Interviewer: How does a small helical binder cover a surface where greasy side chains lie among charged groups and exposed backbone? That is the problem posed by this site on an RpiR family transcriptional regulator from Bacillota.

The target sequence, possibly a single domain, is: MNTVLSLIIMISQNTIRKDNMNFIASYIIDHLYEIDAMSIKTLAENCYTSTTSIIKFCQLIGFDTYAEFKKYLYSSLETRKEQLTKKCQNLQIEDLFNKIELFSQDSLDKQDLYQSVQKIVNMIIQKRSIHFYGAVFPLALVESFSEDMAIMKVPVHVHQTPFDQIDLQSNEAVNIIVTLTGRFIELNKEGFQQLCQLHQDIVLISQEVSDLKEIALQLTLPHTMNSDYDDILYILLLDLIKLSYYQFYHEHFEQRF

The starting minibinder is: SKKEELEEKADELIRRIRRAERNGDSDYEIRLLLYELSMTYMLLRIVDLDEEKVKKFMESLYW

Predicted starting complex, target first:
């Protein structure tokens, strides 16, 4: 766990408060590896705020100065990159499929799931940004995935319905709706229609097959006994996406992290 | 106000999380504080909502 990055992600998700702190946090996540070389003046300008607000943000998360924050952030990212590399090198995609199958009520179509995961990874390769839409508790489970993807230079943003507005810039992102039961779409018809009008490449994570034309890709999760392990399957799916993206990222950038 | 109290609680939780990290507290202890921060942010979403919007929020917590 990277505690400072976790706090920055958490602060960025507090969108109900109309202060500069969540916007500063969101900007830092989007430009994570650029912060070390960025002056406080440039950061303030890019966040449409003052250098005083940047200092207040640093002090909020326990740093006396912006220079201390930058130094700590850089060092902690290098450490987390090494940990992520070890984790991903020790994981096998087949082992994740076997775990998903273990919790499935019915037999798993591994080839279909593999193809669906590869399609979403190809979308992430093109867009290099992810926006999640869904209910409070399903989106709370995205935190670990968001940290690891940010380290691989893919910022992740989370939009909790019904409170968060549709991000008009999400055409530059992979838009993922998480609703195992379909309840999000049913309860938020206006928000779903608004998202569909703005974006054509909507990804659905669900246990129910959707016939909606607006869904470009569906990742269909199997049912679990009495829904007892739905959150575990969802986390394992996120791990499949992350590991598959890591293999592309490692192969194509020649950087080891 | 109740909103201001929750905002101050959230800021104090952030300070506690950083102190816990500097003190070498376990990842488990830090995750409990992050969970409390997450719950505080959730309460901030509903503190100024009318009854109908609170009902919609409660319906939208799960899958």
């Amino acid at each position: 766990m990277n505690t400072v990055l976790s706090l920055i992600i958490m602060i960025s998700q507090n969108t109900i408060r109309k202060d500069n702190m969540n916007f500063i946090a969101s900007y830092i996540i989007d430009h994570l590896y650029e912060i070390d070389a960025m002056s406080i003046k440039t950061l303030a300008e890019n966040c449409y705020t003052s250098t005083t607000s940047i200092i207040k943000f640093c002090q909020l998360i326990g740093f006396d100065t912006y220079a201390e924050f930058k130094k700590y952030l850089y060092s902690s990212l290098e450490t987390r990159k090494e940990q992520l590399t070890k984790k991903c090198q020790n994981l096998q995609i087949e082992d994740l499929f076997n775990k998903i199958e273990l919790f499935s009520q019915d037999s798993l179509d591994k080839q279909d799931l593999y193809q669906s995961v590869q399609k979403i990874v190809n979308m992430i390769i093109q867009k290099r940004s992810i926006h999640f839409y869904g209910a409070v508790f399903p989106l709370a489970l995205v935190e670990s995935f968001s940290e690891d993807m940010a380290i691989m230079k893919v910022p992740v943003h989370v939009h909790q319905t019904p409170f968060d507005q549709i991000d008009l810039q999400s055409n530059e992102a992979v838009n993922i709706i998480v609703t195992l039961t379909g309840r999000f779409i049913e309860l938020n018809k206006e928000g779903f229609q608004q998202l569909c009008q703005l974006h054509q490449d909507i990804v659905l994570i669900s246990q129910e097959v959707s016939d909606l034309k607006e869904i470009a890709l569906q990742l269909t999760l199997p049912h679990t006994m009495n829904s007892d392990y739905d959150d575990i399957l969802y986390i394992l799916l996120l791990d499949l996406i992350k590991l598959s993206y890591y293999q592309f990222y490692h192969e194509h950038f020649e950087q080891r992290f | 106000s109740k909103k201001e109290e929750l905002e101050e609680k959230a800021d104090e939780l952030i300070r506690r999380i950083r102190r816990a990290e500097r003190n070498g507290d376990s990842d488990y202890e830090i995750r409990l504080l992050l969970y409390e921060l997450s719950m505080t942010y959730m309460l901030l979403r509903i503190v100024d909502l009318d009854e109908e919007k609170v009902k919609k929020f409660m319906e939208s917590l799960y899958w």

Designer: It has to bury the greasy parts without leaving polar groups short of partners. All structures and binding effects here are model predictions, and experiments might show something different.

Interviewer: The first step is L61→I + Y62→Q. Binder L61, in helix 3, touches target V136 and F137, and Y62 also leans on F137. Is the prediction better, worse or equivalent?

Designer: Equivalent, so the starting design remains the current lead. Isoleucine keeps both hydrophobic contacts but loses leucine's backbone hydrogen bond to F137, and glutamine only grazes the target. This end of the binder seems to tolerate some change.

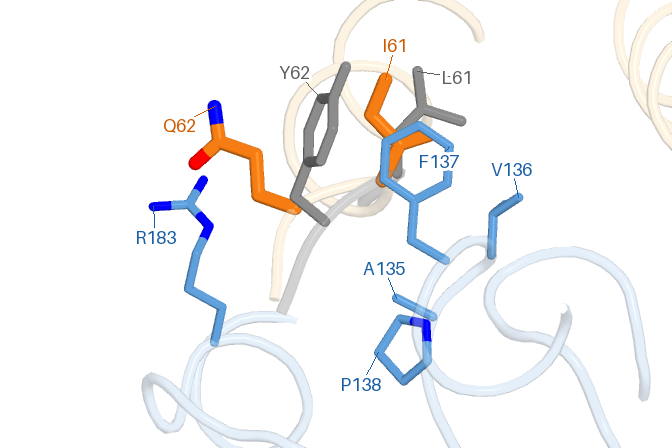
L61→I + Y62→Q near target V136 and F137, with old side chains in gray, new ones in orange and target residues in blue. Each close-up shows one of several predicted models, with close polar atoms joined by dashes; the text counts only contacts that most of the models share.

Interviewer: Binder E21, in helix 1, touches target T3 and hydrogen-bonds to Y72. Is E21→A expected to bind worse?

Designer: Yes, far worse. Alanine still meets T3 but cannot bond to the Y72 hydroxyl, which probably removes an important polar anchor.

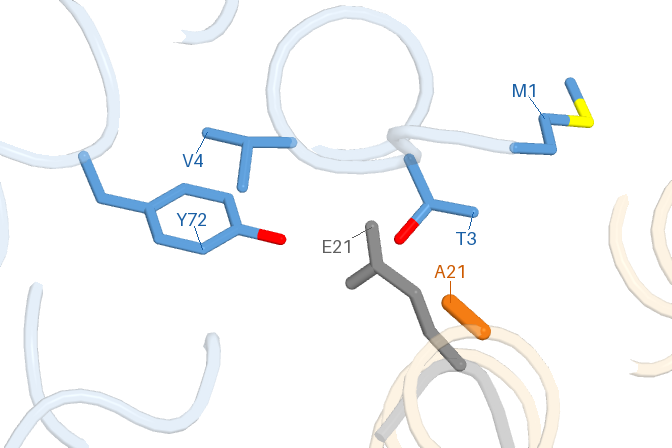
E21→A beside target T3 and Y72.

Interviewer: Next is S38→Y + W63→D. Binder S38, in helix 2, touches target M10. The terminal W63 lies among target P138, L141, V178 and L180, its backbone bonding to T179 and T181. Is this a predicted gain of binding?

Designer: Yes, it gains, and becomes the current lead. Tyrosine keeps M10, reaches V136 and A140, and hydrogen-bonds to their backbones and to Q160. Aspartate trades tryptophan's broad hydrophobic contact for a polar fit against T179 through T181. Both plausibly suit their surroundings, but neither can be credited alone.

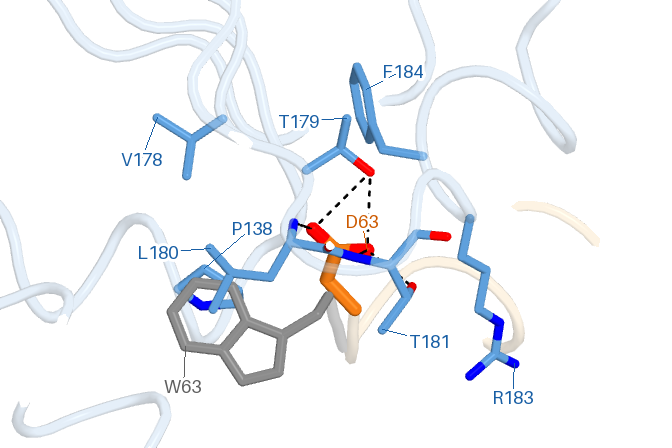
W63→D beside target T179, L180 and T181.

Interviewer: Binder S60, in helix 3, only brushes target A135, V136 and L187. How does S60→L fare in the model?

Designer: About the same, and it is not kept. Leucine meets L187 and gains a backbone bond to V136, while binder K56 loses its bond to the L187 backbone. The changes may cancel.

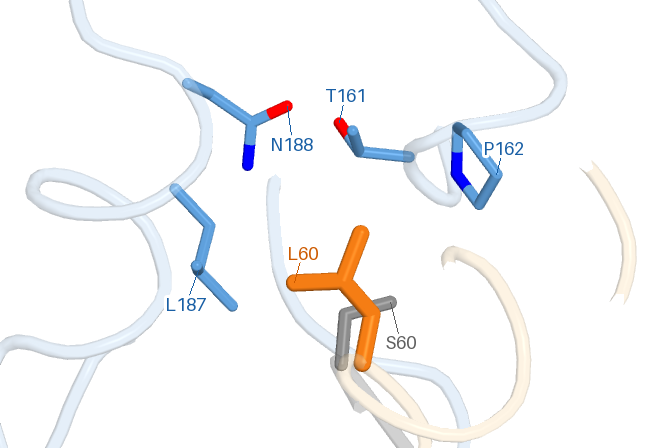
S60→L near target L187.

Interviewer: Binder D11, in helix 1, forms a salt bridge with target R17 and touches L60. Will D11→I bind worse in the prediction?

Designer: Yes, worse. Isoleucine keeps L60 but offers the arginine no countercharge, which is the likely cost.

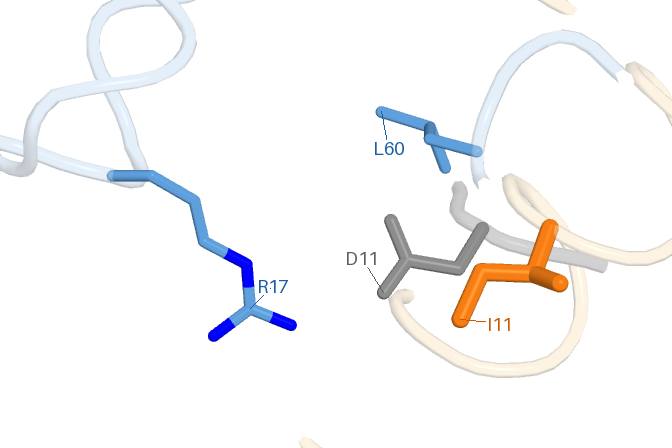
D11→I with target R17 and L60.

Interviewer: Take Y38→N + D63→Y. Binder Y38 spans target M10, V136, A140 and Q160, while D63 bonds to T179 through T181. Does that count as a computed gain?

Designer: No, it loses binding. Asparagine hardly reaches the target. The terminal tyrosine meets R183 and makes backbone bonds to T179 and L180, but the T181 bonds go. Either edit could be responsible.

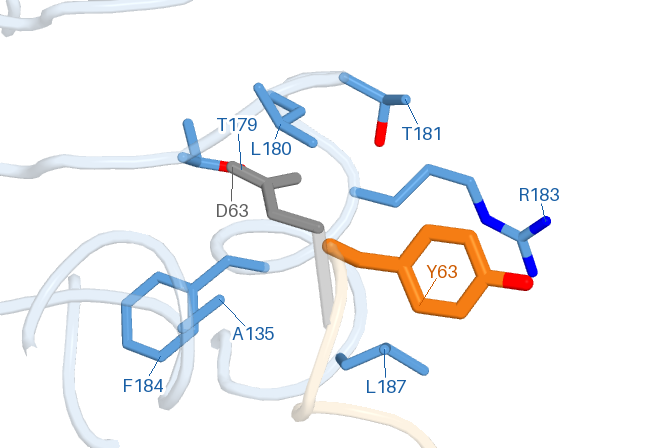
D63→Y near target T179, L180, T181 and R183.

Interviewer: Now R18→H + Y41→L. Binder R18, in helix 1, lies along target L7, I61 and F63, bonding to T3 and the I61 backbone. Y41, in helix 2, touches target M10 and N14. What is the predicted verdict?

Designer: A far worse binder. Histidine retains F63 and the backbone bond but loses T3 and L7, and the binder's salt bridge to target R17 also disappears. Leucine keeps tyrosine's partners. That points toward arginine's long reach, though the pair leaves it unproven.

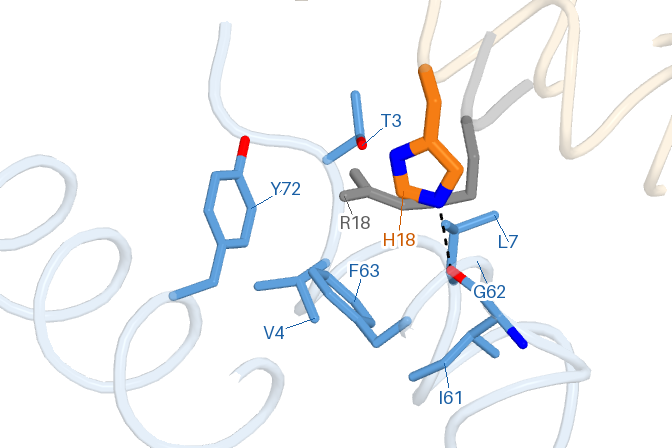
R18→H among target T3, L7, I61 and F63.

Interviewer: Binder I14, in helix 1, nestles among target L7, I11, L60 and I61. Does I14→V weaken predicted binding?

Designer: Yes, it does. Valine is just one carbon smaller, yet it loses target I11 and L60. It probably underfills this hydrophobic pocket.

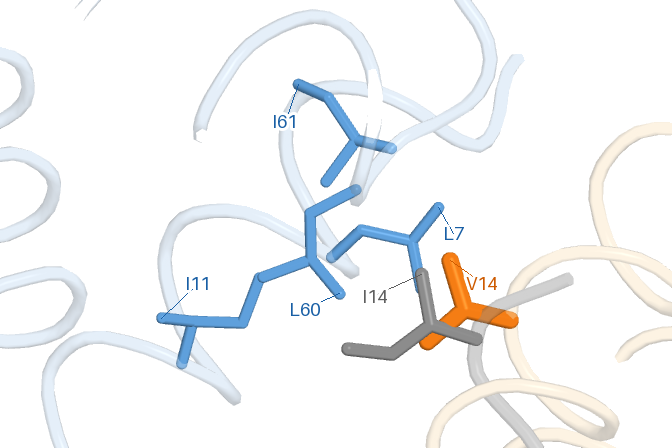
I14→V among target L7, I11, L60 and I61.

Interviewer: D11→H + Y41→V alters the binder's partner for target R17 and its ring against M10 and N14. Is a gain expected?

Designer: No, a large loss. Histidine makes no salt bridge and scarcely meets target L60, while valine keeps N14 but loses M10. Lost charge pairing and thinner hydrophobic cover may both contribute.

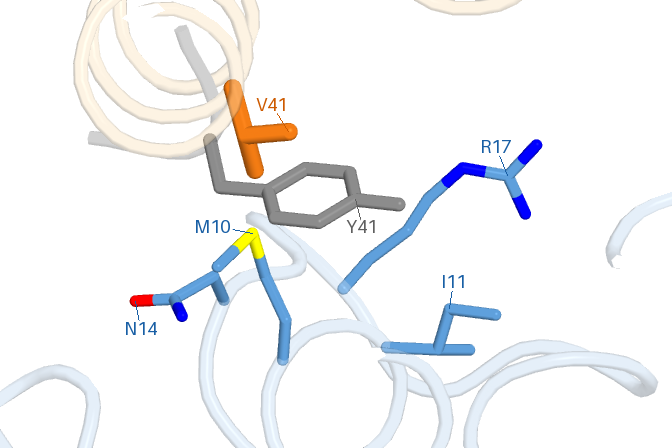
Y41→V near target M10 and N14.

Interviewer: In the current lead, binder E21 touches target M1, N2 and T3 and bonds to T3 and Y72. Evaluate E21→N: better, worse or equivalent?

Designer: A worse binder, as modelled. Asparagine still bonds to T3 but misses M1, N2 and Y72. Alanine missed Y72 too, so glutamate's length and carboxylate seem to matter more than polarity alone.

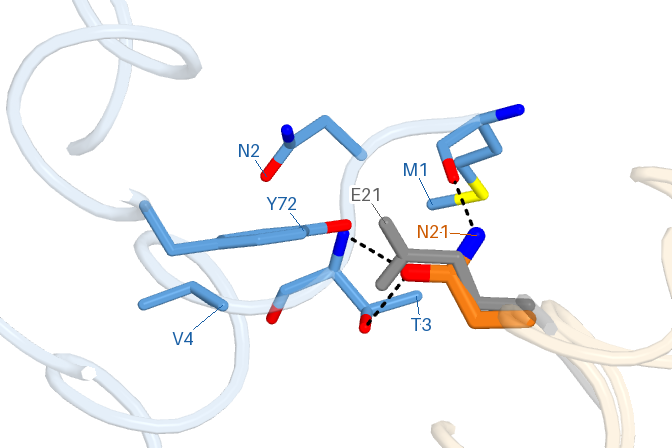
E21→N near target M1, N2, T3 and Y72.

Interviewer: Binder R45, in helix 2, touches target I16 and T161 and bonds to Q160 and the Q13 backbone. Is R45→K predicted to bind worse?

Designer: No, better, and it joins Y38 and D63 in the current lead. Lysine keeps I16 and those hydrogen bonds, meets F163 and forms a salt bridge with D164. Its compact charged tip may fit more easily here. Arginine reached F163 and D164 in the starting design, though, so the advantage may depend on the surrounding edits.

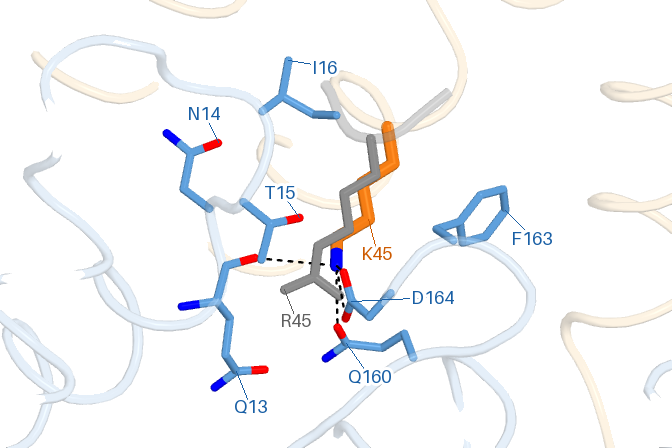
R45→K among target Q13, I16, Q160, F163 and D164.

Interviewer: Binder M42, in helix 2, touches target V136 and Q160. Should M42→L be considered a gain in the model?

Designer: No, a loss. Leucine keeps V136 but loses Q160, and farther away binder R31 loses its salt bridge to target E147. Methionine's flexible, unbranched chain may fit this space better.

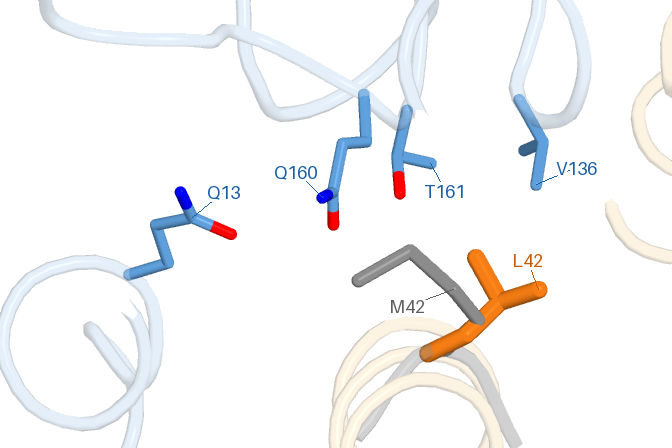
M42→L near target V136 and Q160.

Interviewer: Binder K3, early in helix 1, makes only glancing contact with target I16. What is predicted for K3→Q?

Designer: Equivalent binding, so K3 stays. Glutamine is just as distant, suggesting this position contributes little to the interface.

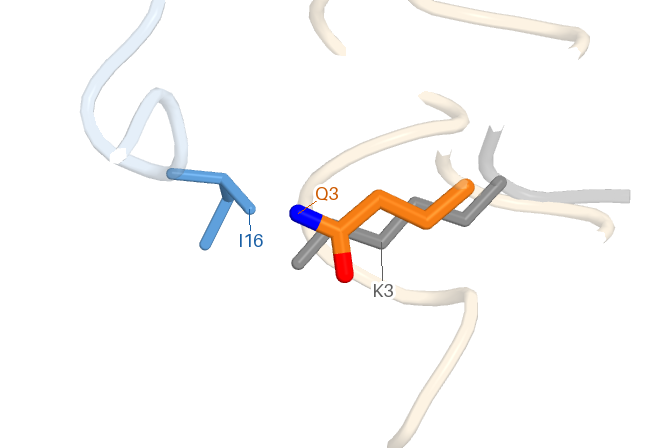
K3→Q near target I16.

Interviewer: Consider I14→V + Y38→E. Binder I14 fills the pocket by target L7, and Y38 stretches from M10 and Q13 to V136, A140 and Q160. Is the expected binding worse?

Designer: Yes, far worse. Valine again loses target I11 and L60. Glutamate gives up tyrosine's contacts and places a negative charge near target E143. Since valine alone cost less, glutamate probably adds its own penalty.

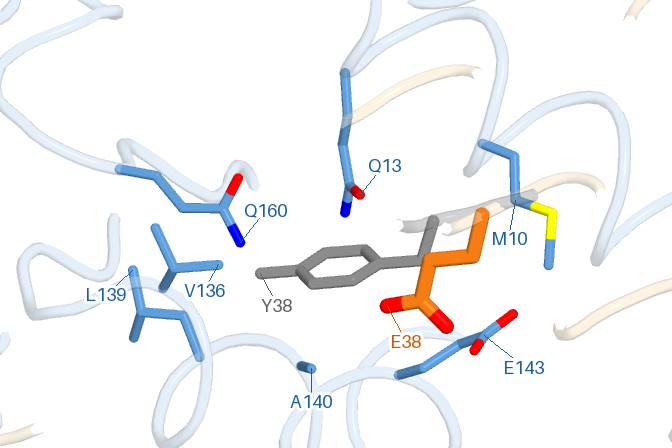
Y38→E near target M10, V136, A140, E143 and Q160.

Interviewer: Binder K45 bonds to target Q13 and Q160, pairs with D164 and touches I16 and F163. Does K45→A gain binding in the prediction?

Designer: No, it loses binding. Alanine merely skims I16 and leaves the polar partners unserved. The position appears to need both length and a charged, hydrogen-bonding tip.

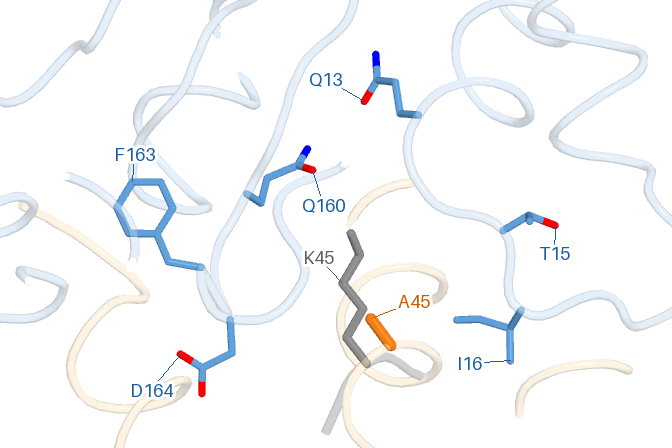
K45→A near target Q13, I16, Q160 and D164.

Interviewer: Then L37→F + Y41→N, both in helix 2. Binder L37 touches target M10, and Y41 now covers M10, I11 and N14. Better, worse or equivalent?

Designer: Predicted worse. Phenylalanine adds contact with target L7 and I11, while asparagine bonds to N14 but leaves M10 and I11. Binder R18 also loses its bond to T3. The new contacts may not repay those losses, but the edits cannot be separated.

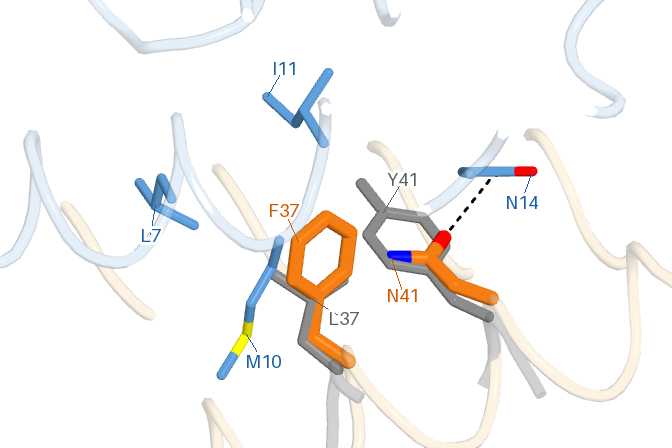
L37→F + Y41→N against target L7, M10, I11 and N14.

Interviewer: E21→T + Y41→E changes the binder's link to target T3 and Y72, and its cover over M10, I11 and N14. Will that be modelled as worse?

Designer: Yes, far worse. Threonine bonds to T3 but misses Y72. Glutamate gains a bond to N14 and a salt bridge with R17, yet abandons M10 and I11. The new polar links apparently fail to compensate, and each edit's share is unknown.

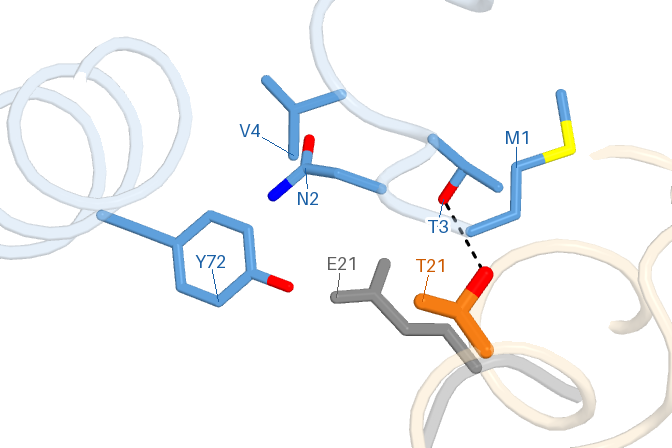
E21→T near target T3 and Y72.

Interviewer: Which design comes out best overall?

Designer: The one carrying S38→Y + R45→K + W63→D. It is predicted to bind far better than the start, with a confidently modelled interface.

Its sequence is: SKKEELEEKADELIRRIRRAERNGDSDYEIRLLLYELYMTYMLLKIVDLDEEKVKKFMESLYD

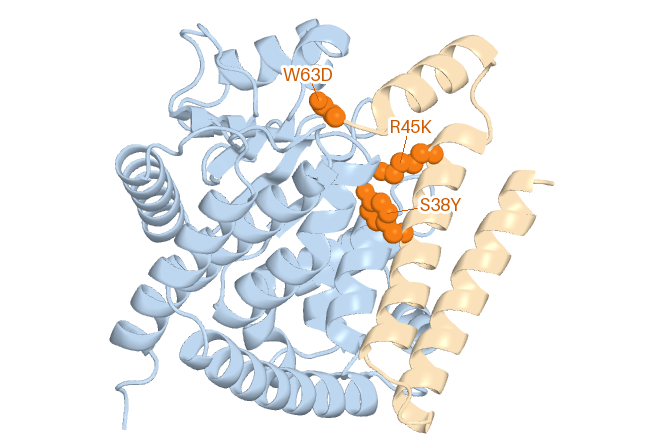
The final complex, with the target in pale blue, the binder in pale orange and side chains that differ from the start as orange spheres.

Interviewer: So what does this target want from a binder?

Designer: On binder helix 1, the predictions favor isoleucine at 14 to fill the pocket of target L7, I11, L60 and I61. Around it they favor aspartate at 11 for target R17, glutamate at 21 for T3 and Y72, and probably arginine at 18.

On helix 2, they favor tyrosine at 38 to combine hydrophobic cover with hydrogen bonds, methionine at 42 against target V136 and Q160, and lysine at 45 for D164. Tyrosine at 41 and the terminal aspartate at 63, facing target T179 and T181, also belong to the favored set, though their evidence comes only from paired edits. Binder positions 3 and 60 through 62 look more forgiving.

The predictions argue against shortening side chains that fill a pocket or reach a polar partner, removing the countercharges for target R17 and D164, and placing an acid near target E143.